Substitutions in a minibinder against the copper chaperone PCu(A)C

The binder covers a patch of largely nonpolar strand surface, bordered by polar and charged loops, on the copper chaperone PCu(A)C from Vitreoscilla filiformis. It has 67 residues and meets the target with two helices.

Target sequence: MRLGDLVLDHPYVVASTTDGTVALLHMKALRNTGAQADRLLGGHSPAAAAVTLYQHTADGQGGSVMRAAAALPLPAGSELALRHGPQSAGHLMLQGLRQPLRVGDTLSITLRFEKAGEVTFDASVVRPRS

Starting binder sequence: SAAELRERMQEVIDFYSALLFYLAFKLAESGDEGERRELIRRIRGLIRELMRYLRYFDREFRRLARQ

Folding the sequences together gives this model.
Amino acid sequence: MRLGDLVLDHPYVVASTTDGTVALLHMKALRNTGAQADRLLGGHSPAAAAVTLYQHTADGQGGSVMRAAAALPLPAGSELALRHGPQSAGHLMLQGLRQPLRVGDTLSITLRFEKAGEVTFDASVVRPRS
Amino acid sequence: SAAELRERMQEVIDFYSALLFYLAFKLAESGDEGERRELIRRIRGLIRELMRYLRYFDREFRRLARQ
Repeated sequence: MRLGDLVLDHPYVVASTTDGTVALLHMKALRNTGAQADRLLGGHSPAAAAVTLYQHTADGQGGSVMRAAAALPLPAGSELALRHGPQSAGHLMLQGLRQPLRVGDTLSITLRFEKAGEVTFDASVVRPRS
Repeated sequence: SAAELRERMQEVIDFYSALLFYLAFKLAESGDEGERRELIRRIRGLIRELMRYLRYFDREFRRLARQ
């Protein structure tokens, strides 16, 4: 998926079988191929009451700390990993889901960028990897 | 490989940590007894799921150590 100079690489939603009201939005990468810096500000979806942004920072011990964030910076020519794992720069959370999600479901999600504007895409639902 | 298994385990931990973090904040902010009981129920369920994954990873690490 592309919005101007921004590329959203393989977005996906991860859901648990136990809690049907929240889920995480990840993507393999978010790339800014342009010469202008941007910021990811958050999003929305008709499937959820809110889509909120979390930033990951290293804790100096080989792990990371997650914090709610108003924005994730996207410097010119940069790539952010927004997948699971220790090198992730962040994720988004879908909160107040209208109904529980099942593997194979597809959600419509809109993300908002400070400079590039909004992009709407479909994301498939998966379970945590094992 | 053990390195691949560690990465997979970290991804599961990251997922459940994010959900548990969110629910814990909601619990700390809740002033309603019914809401708090429901939040605790959700937290317990997620911890149970996480423990199931961790037991699986423990078995797999032990299997790799015998090879």

At the outset, the first helix lies across the target's Val14, Val22, Leu24 and Met93, while the second meets the loop from Ser16 to Thr21 and the tail from Pro128 to Ser130. All structures and binding outcomes here are computed estimates, and none has been measured. Each trial makes a substitution in the template, the best design up to that point.

Trial 1. With tyrosine 22 changed to arginine, the binder's predicted affinity for the target falls. Tyr22, on the first helix, rests against the target's Val22, Met93 and Gln95. The arginine variant has no reliably modelled pose, but a flexible, charged chain is plausibly a poor substitute for a ring on this mostly nonpolar surface.

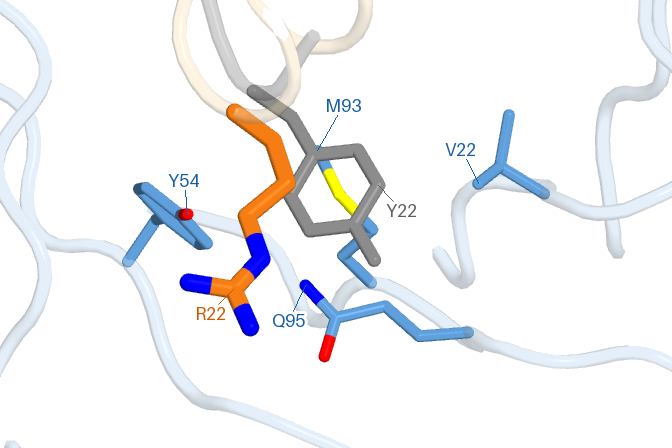
Tyrosine 22 to arginine, with the old side chain in gray, the new one in orange, and the target's Val22, Tyr54, Met93 and Gln95 in blue. In every panel, a dashed line is a polar contact in that particular model; the description keeps to bonds found in a majority of the models.

Trial 2. Should the binder change leucine 19 to phenylalanine, its affinity is expected to fall sharply. Leu19, on the first helix, fits against the target's Val22 and Leu24, and with phenylalanine the complex cannot be modelled with confidence. Both side chains are hydrophobic, which points to size or shape as the difficulty.

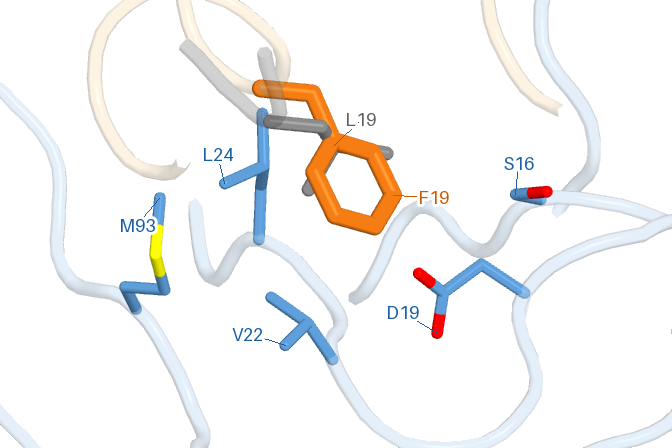
Leucine 19 to phenylalanine, with the target's Ser16, Asp19, Val22, Leu24 and Met93.

Trial 3. Changing glutamate 49 to tyrosine is likely a major setback. From the second helix, Glu49 hydrogen bonds to the target's Thr17 and to the backbone of its Thr18. Tyrosine yields no dependable pose, presumably because a bulky ring with a hydroxyl cannot reproduce the bonding of a carboxylate.

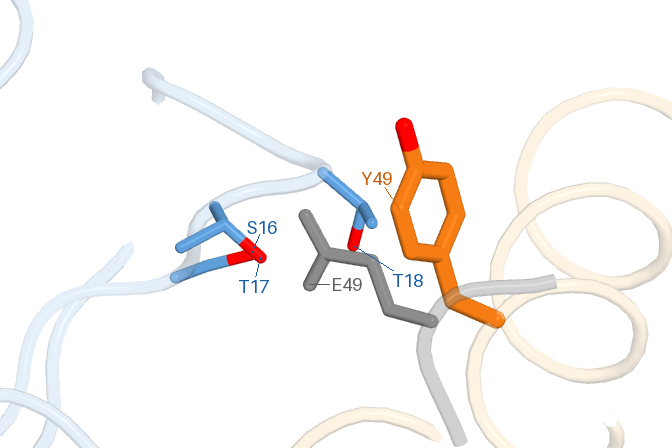
Glutamate 49 to tyrosine, with the target's Ser16, Thr17 and Thr18.

Trial 4. Per the model, tyrosine 22 to lysine probably impairs recognition of the target severely. No trustworthy pose replaces the packing of the ring on the target's Val22, Met93 and Gln95. Together with arginine, this suggests that long, positive side chains are ill suited here.

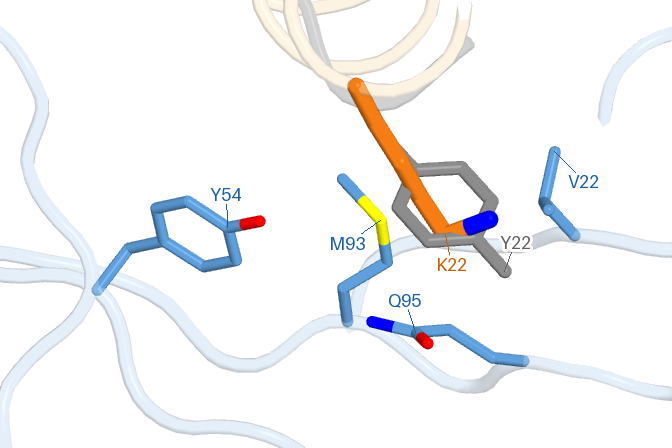
Tyrosine 22 to lysine, with the target's Val22, Tyr54, Met93 and Gln95.

Trial 5. With alanine 18 changed to threonine, predicted affinity rises. This first-helix position lies against the target's Leu24 and Met66 both before and after. The slightly larger, branched threonine may fill the space between those partners more completely. The binder's Thr18 enters the template.

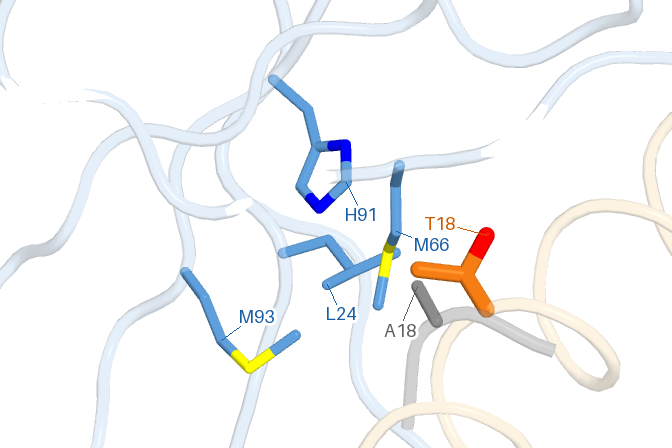
Alanine 18 to threonine, with the target's Leu24, Met66, His91 and Met93.

Trial 6. Should the binder take tryptophan in place of leucine 19, its affinity is predicted to drop steeply. Leucine sits on the target's Val22 and Leu24, whereas the tryptophan variant cannot be placed with any certainty. As with phenylalanine, the ring seems too large for the space.

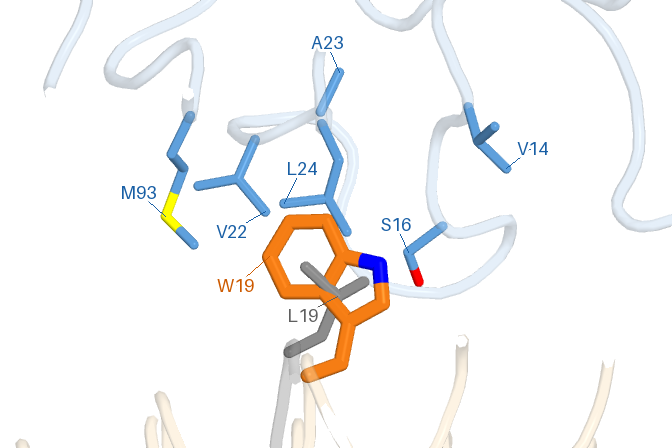
Leucine 19 to tryptophan, with the target's Val14, Ser16, Val22, Ala23, Leu24 and Met93.

Trial 7. Changing leucine 5 to alanine is likely a wash. Near the start of the first helix, neither side chain makes lasting contact with the target, so there is little at the interface to gain or lose. The template keeps Leu5.

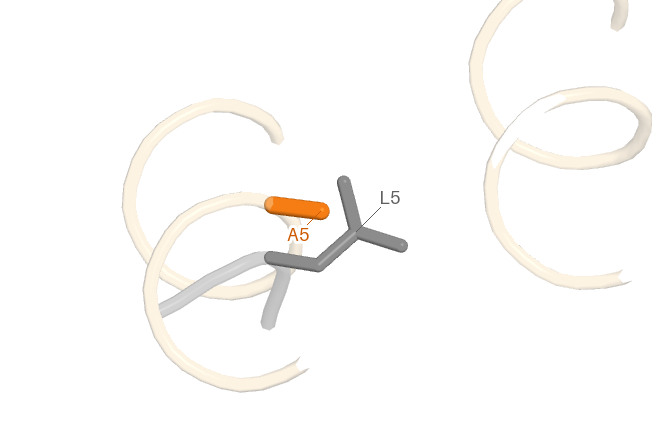
Leucine 5 to alanine, with no target residue near enough to be drawn.

Trial 8. Per the model, tyrosine 16 to phenylalanine probably enhances recognition of the target. Either ring reaches from the first helix to the target's Pro128, so the contacts alone do not explain the gain. Removing the hydroxyl may spare the cost of burying a polar group beside the proline. Phe16 is carried forward.

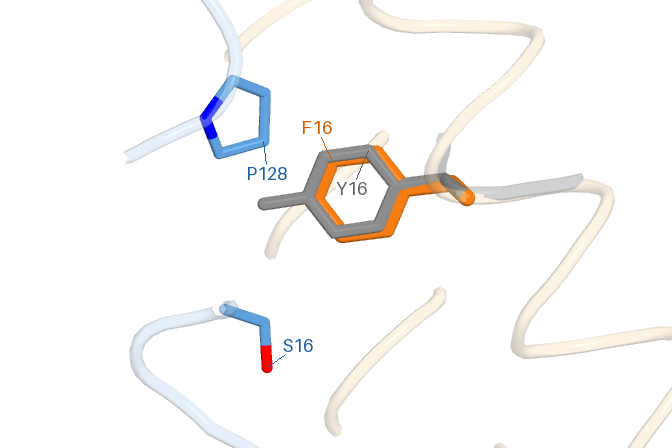
Tyrosine 16 to phenylalanine, with the target's Ser16 and Pro128.

Trial 9. With glutamate 49 changed to isoleucine, computed affinity falls a long way. In the current template, Glu49 lies along the target's Ser16, Thr17 and Thr18 and hydrogen bonds to both threonines, through side chain and backbone alike. An isoleucine side chain can form none of these bonds, which may be why no credible pose emerges.

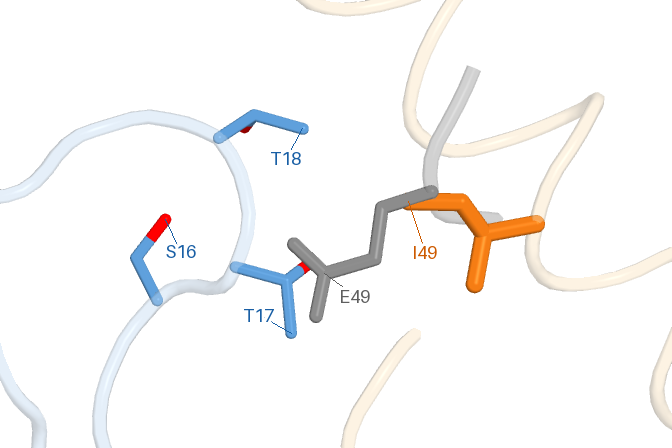
Glutamate 49 to isoleucine, with the target's Ser16, Thr17 and Thr18.

Trial 10. Should the binder change glutamate 49 to aspartate, its affinity is expected to fall greatly. Of the glutamate's network, aspartate retains only a hydrogen bond to the target's Thr18. The binder's Gly45 also loses its backbone hydrogen bond to that threonine, and its Phe16 leaves the target's Pro128. The charge is unchanged and the side chain is one methylene shorter, so reach appears to matter as well as chemistry.

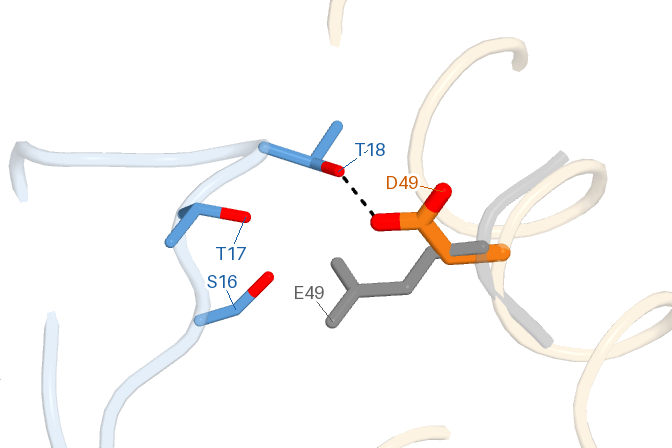
Glutamate 49 to aspartate, with the target's Ser16, Thr17 and Thr18.

Trial 11. Changing arginine 42 to histidine is likely a serious setback. Arg42, on the second helix, forms a salt bridge with the target's Asp19 and a hydrogen bond with its Thr21. The histidine variant's placement is uncertain. Being shorter and mostly uncharged at neutral pH, histidine probably cannot sustain these interactions.

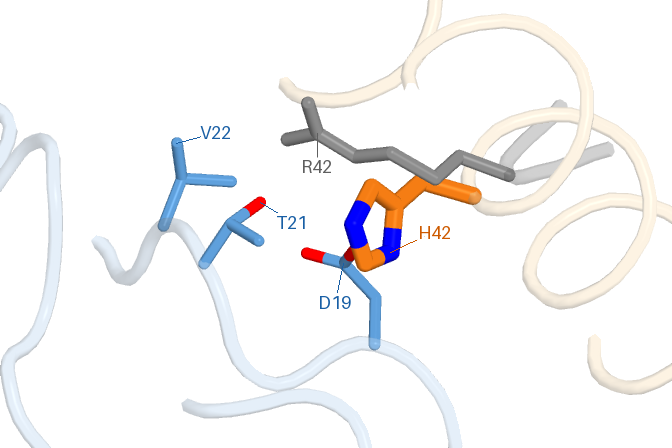
Arginine 42 to histidine, with the target's Asp19, Thr21 and Val22.

Trial 12. Per the model, phenylalanine 21 to lysine probably improves recognition of the target. At this first-helix position, phenylalanine only grazes the target's Met66, and lysine brushes Ser64 and Met66. Elsewhere, the binder's Glu11 gains a salt bridge to the target's Arg83, and the binder's Val12 and Tyr53 meet Arg129. Its Tyr53 and Tyr56 leave the target's Ser130, and Tyr53 loses a hydrogen bond to the Pro128 backbone. Lysine may suit an exposed rim better than a hydrophobic ring does, though these mixed shifts leave the cause unclear. Lys21 joins the template.

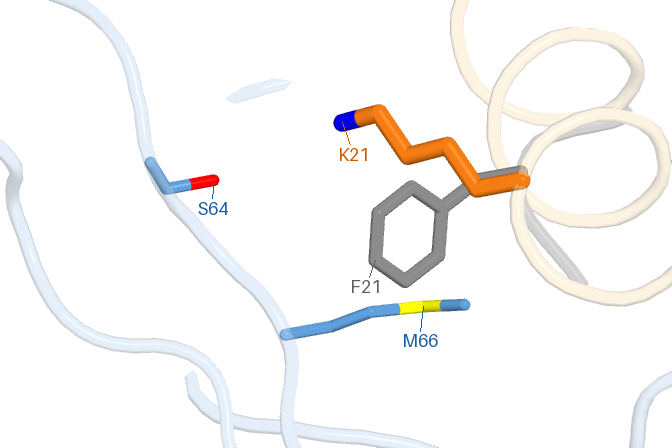
Phenylalanine 21 to lysine, with the target's Ser64 and Met66.

Trial 13. With tyrosine 56 changed to histidine, modelled affinity rises. On the second helix, tyrosine lies against the target's Arg129 and hydrogen bonds to it, while histidine rests on Ser130. Arg129 parts from the binder's Val12 and Tyr53, contacts its Arg8, and replaces the target's Arg83 as the salt-bridge partner of Glu11. Arg8 also gains a hydrogen bond to the Ser130 backbone. The smaller ring may free the target's tail to settle against the first helix. His56 is retained.

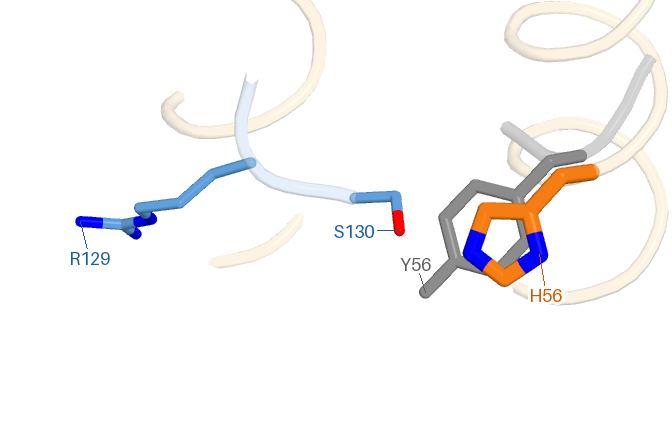
Tyrosine 56 to histidine, with the target's Arg129 and Ser130.

Trial 14. Should the binder carry glutamine instead of leucine 19, its affinity is predicted to fall heavily. Firm packing on the target's Val22 and Leu24 gives way to glancing contact with Ser16 and Val22. Glutamine is close to leucine in size but polar, so this site seems to need a hydrophobic side chain as well as a compact one.

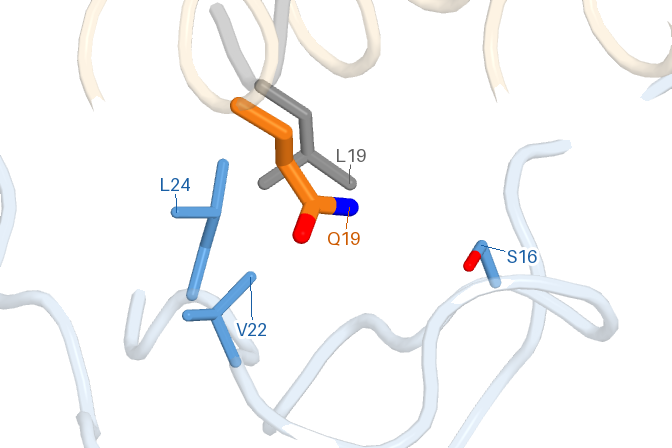
Leucine 19 to glutamine, with the target's Ser16, Val22 and Leu24.

Trial 15. Changing valine 12 to alanine is likely an improvement. Valine, on the first helix, presses against the target's Pro128, which alanine scarcely reaches. Reduced contact does not itself explain a gain, but alanine favors helix formation more than valine and may also ease crowding by the tail. Ala12 goes into the template.

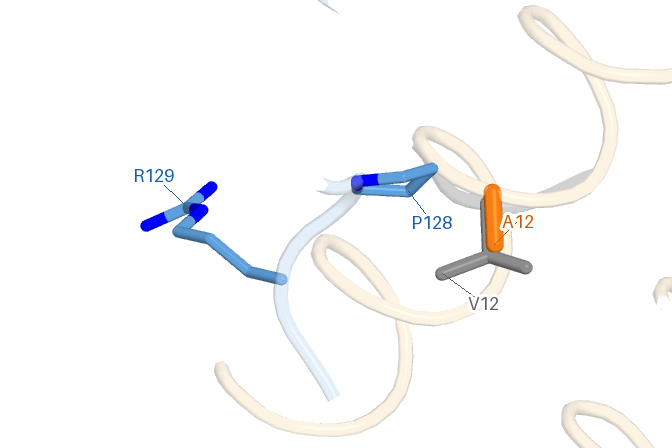
Valine 12 to alanine, with the target's Pro128 and Arg129.

Trial 16. Per the model, arginine 66 to alanine probably leaves recognition of the target intact. The position is at the far end of the second helix, where neither residue engages the target consistently. The template keeps Arg66.

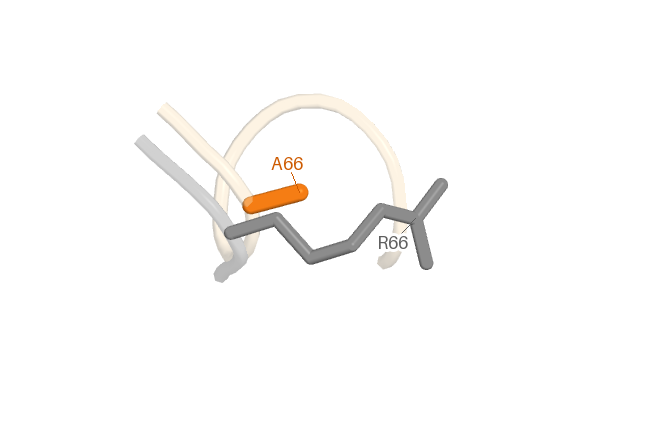
Arginine 66 to alanine, with no target residue near enough to be drawn.

Trial 17. With glutamate 49 changed to arginine, predicted affinity drops sharply. No reliable pose is found in place of the glutamate's hold on the target's Ser16, Thr17 and Thr18. Arginine is longer, oppositely charged and a hydrogen bond donor, whereas this loop appears to call for a precisely placed acceptor.

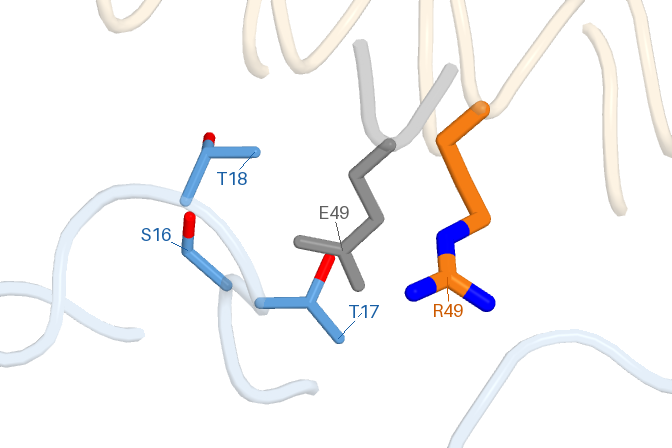
Glutamate 49 to arginine, with the target's Ser16, Thr17 and Thr18.

Trial 18. Should the binder change leucine 19 to tryptophan in the updated template, its affinity is expected to fall steeply. This time the ring has a modelled position, touching leucine's partners Val22 and Leu24 as well as the target's Val14, Ala15, Ser16, Ala23 and Met93. The binder's Phe15 loses the target's Ala15 and Ser16 and meets His84, and its Asp14 trades a hydrogen bond to the Gly85 backbone for simple contact. The binder's Lys21 gains a hydrogen bond to the target's Ser64. Tryptophan seems to win its broader contact by displacing well-fitted neighbors, and Leu19 stays.

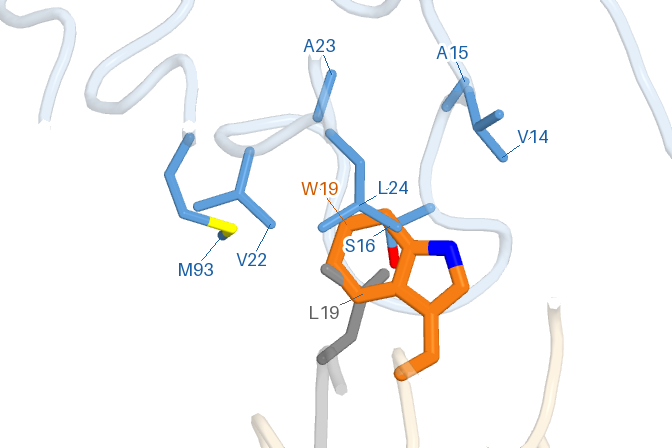
Leucine 19 to tryptophan, with the target's Val14, Ala15, Ser16, Val22, Ala23, Leu24 and Met93.

The best design overall is the template from trial 15, carrying Ala12, Phe16, Thr18, Lys21 and His56. It is predicted to bind far better than the starting design, and its interface is modelled with confidence.

Final binder sequence: SAAELRERMQEAIDFFSTLLKYLAFKLAESGDEGERRELIRRIRGLIRELMRYLRHFDREFRRLARQ

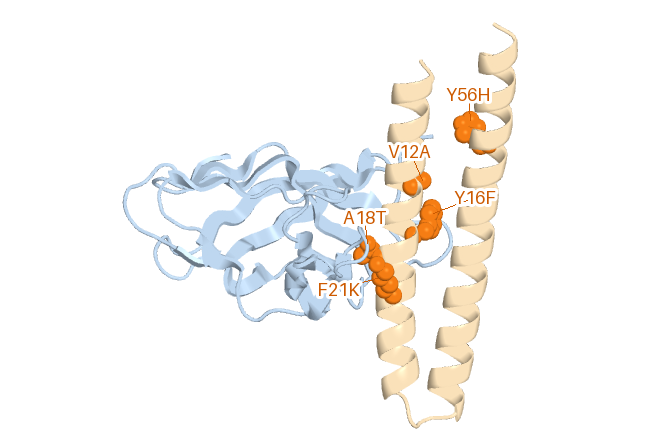
The final complex, with the target in pale blue, the binder in pale orange, and side chains that differ from the start as orange spheres.

On the target's strands, the predictions favor closely fitted hydrophobic packing. The binder's Leu19 suits Val22 and Leu24, its Tyr22 covers Val22, Met93 and Gln95, and its Thr18 lies against Leu24, Met66 and His91. The binder's Phe15 spans the surface from Val14 to Pro128, although no substitution tests it. At the target's loop from Ser16 to Thr21, they favor charged side chains with enough reach: Glu49 for the threonines at 17 and 18, and Arg42 for Asp19 and Thr21.

The margins offer more room for change. Near the target's tail, the predictions favor alanine at binder position 12, phenylalanine at 16 and histidine at 56, with the binder's Arg8, Glu11 and Tyr53 holding that segment. Lysine is preferred to phenylalanine at 21, and alanine makes little difference at 5 or 66. They weigh against aromatic rings or glutamine at binder position 19, long positive side chains at 22, histidine at 42, and every tested replacement for Glu49, even aspartate.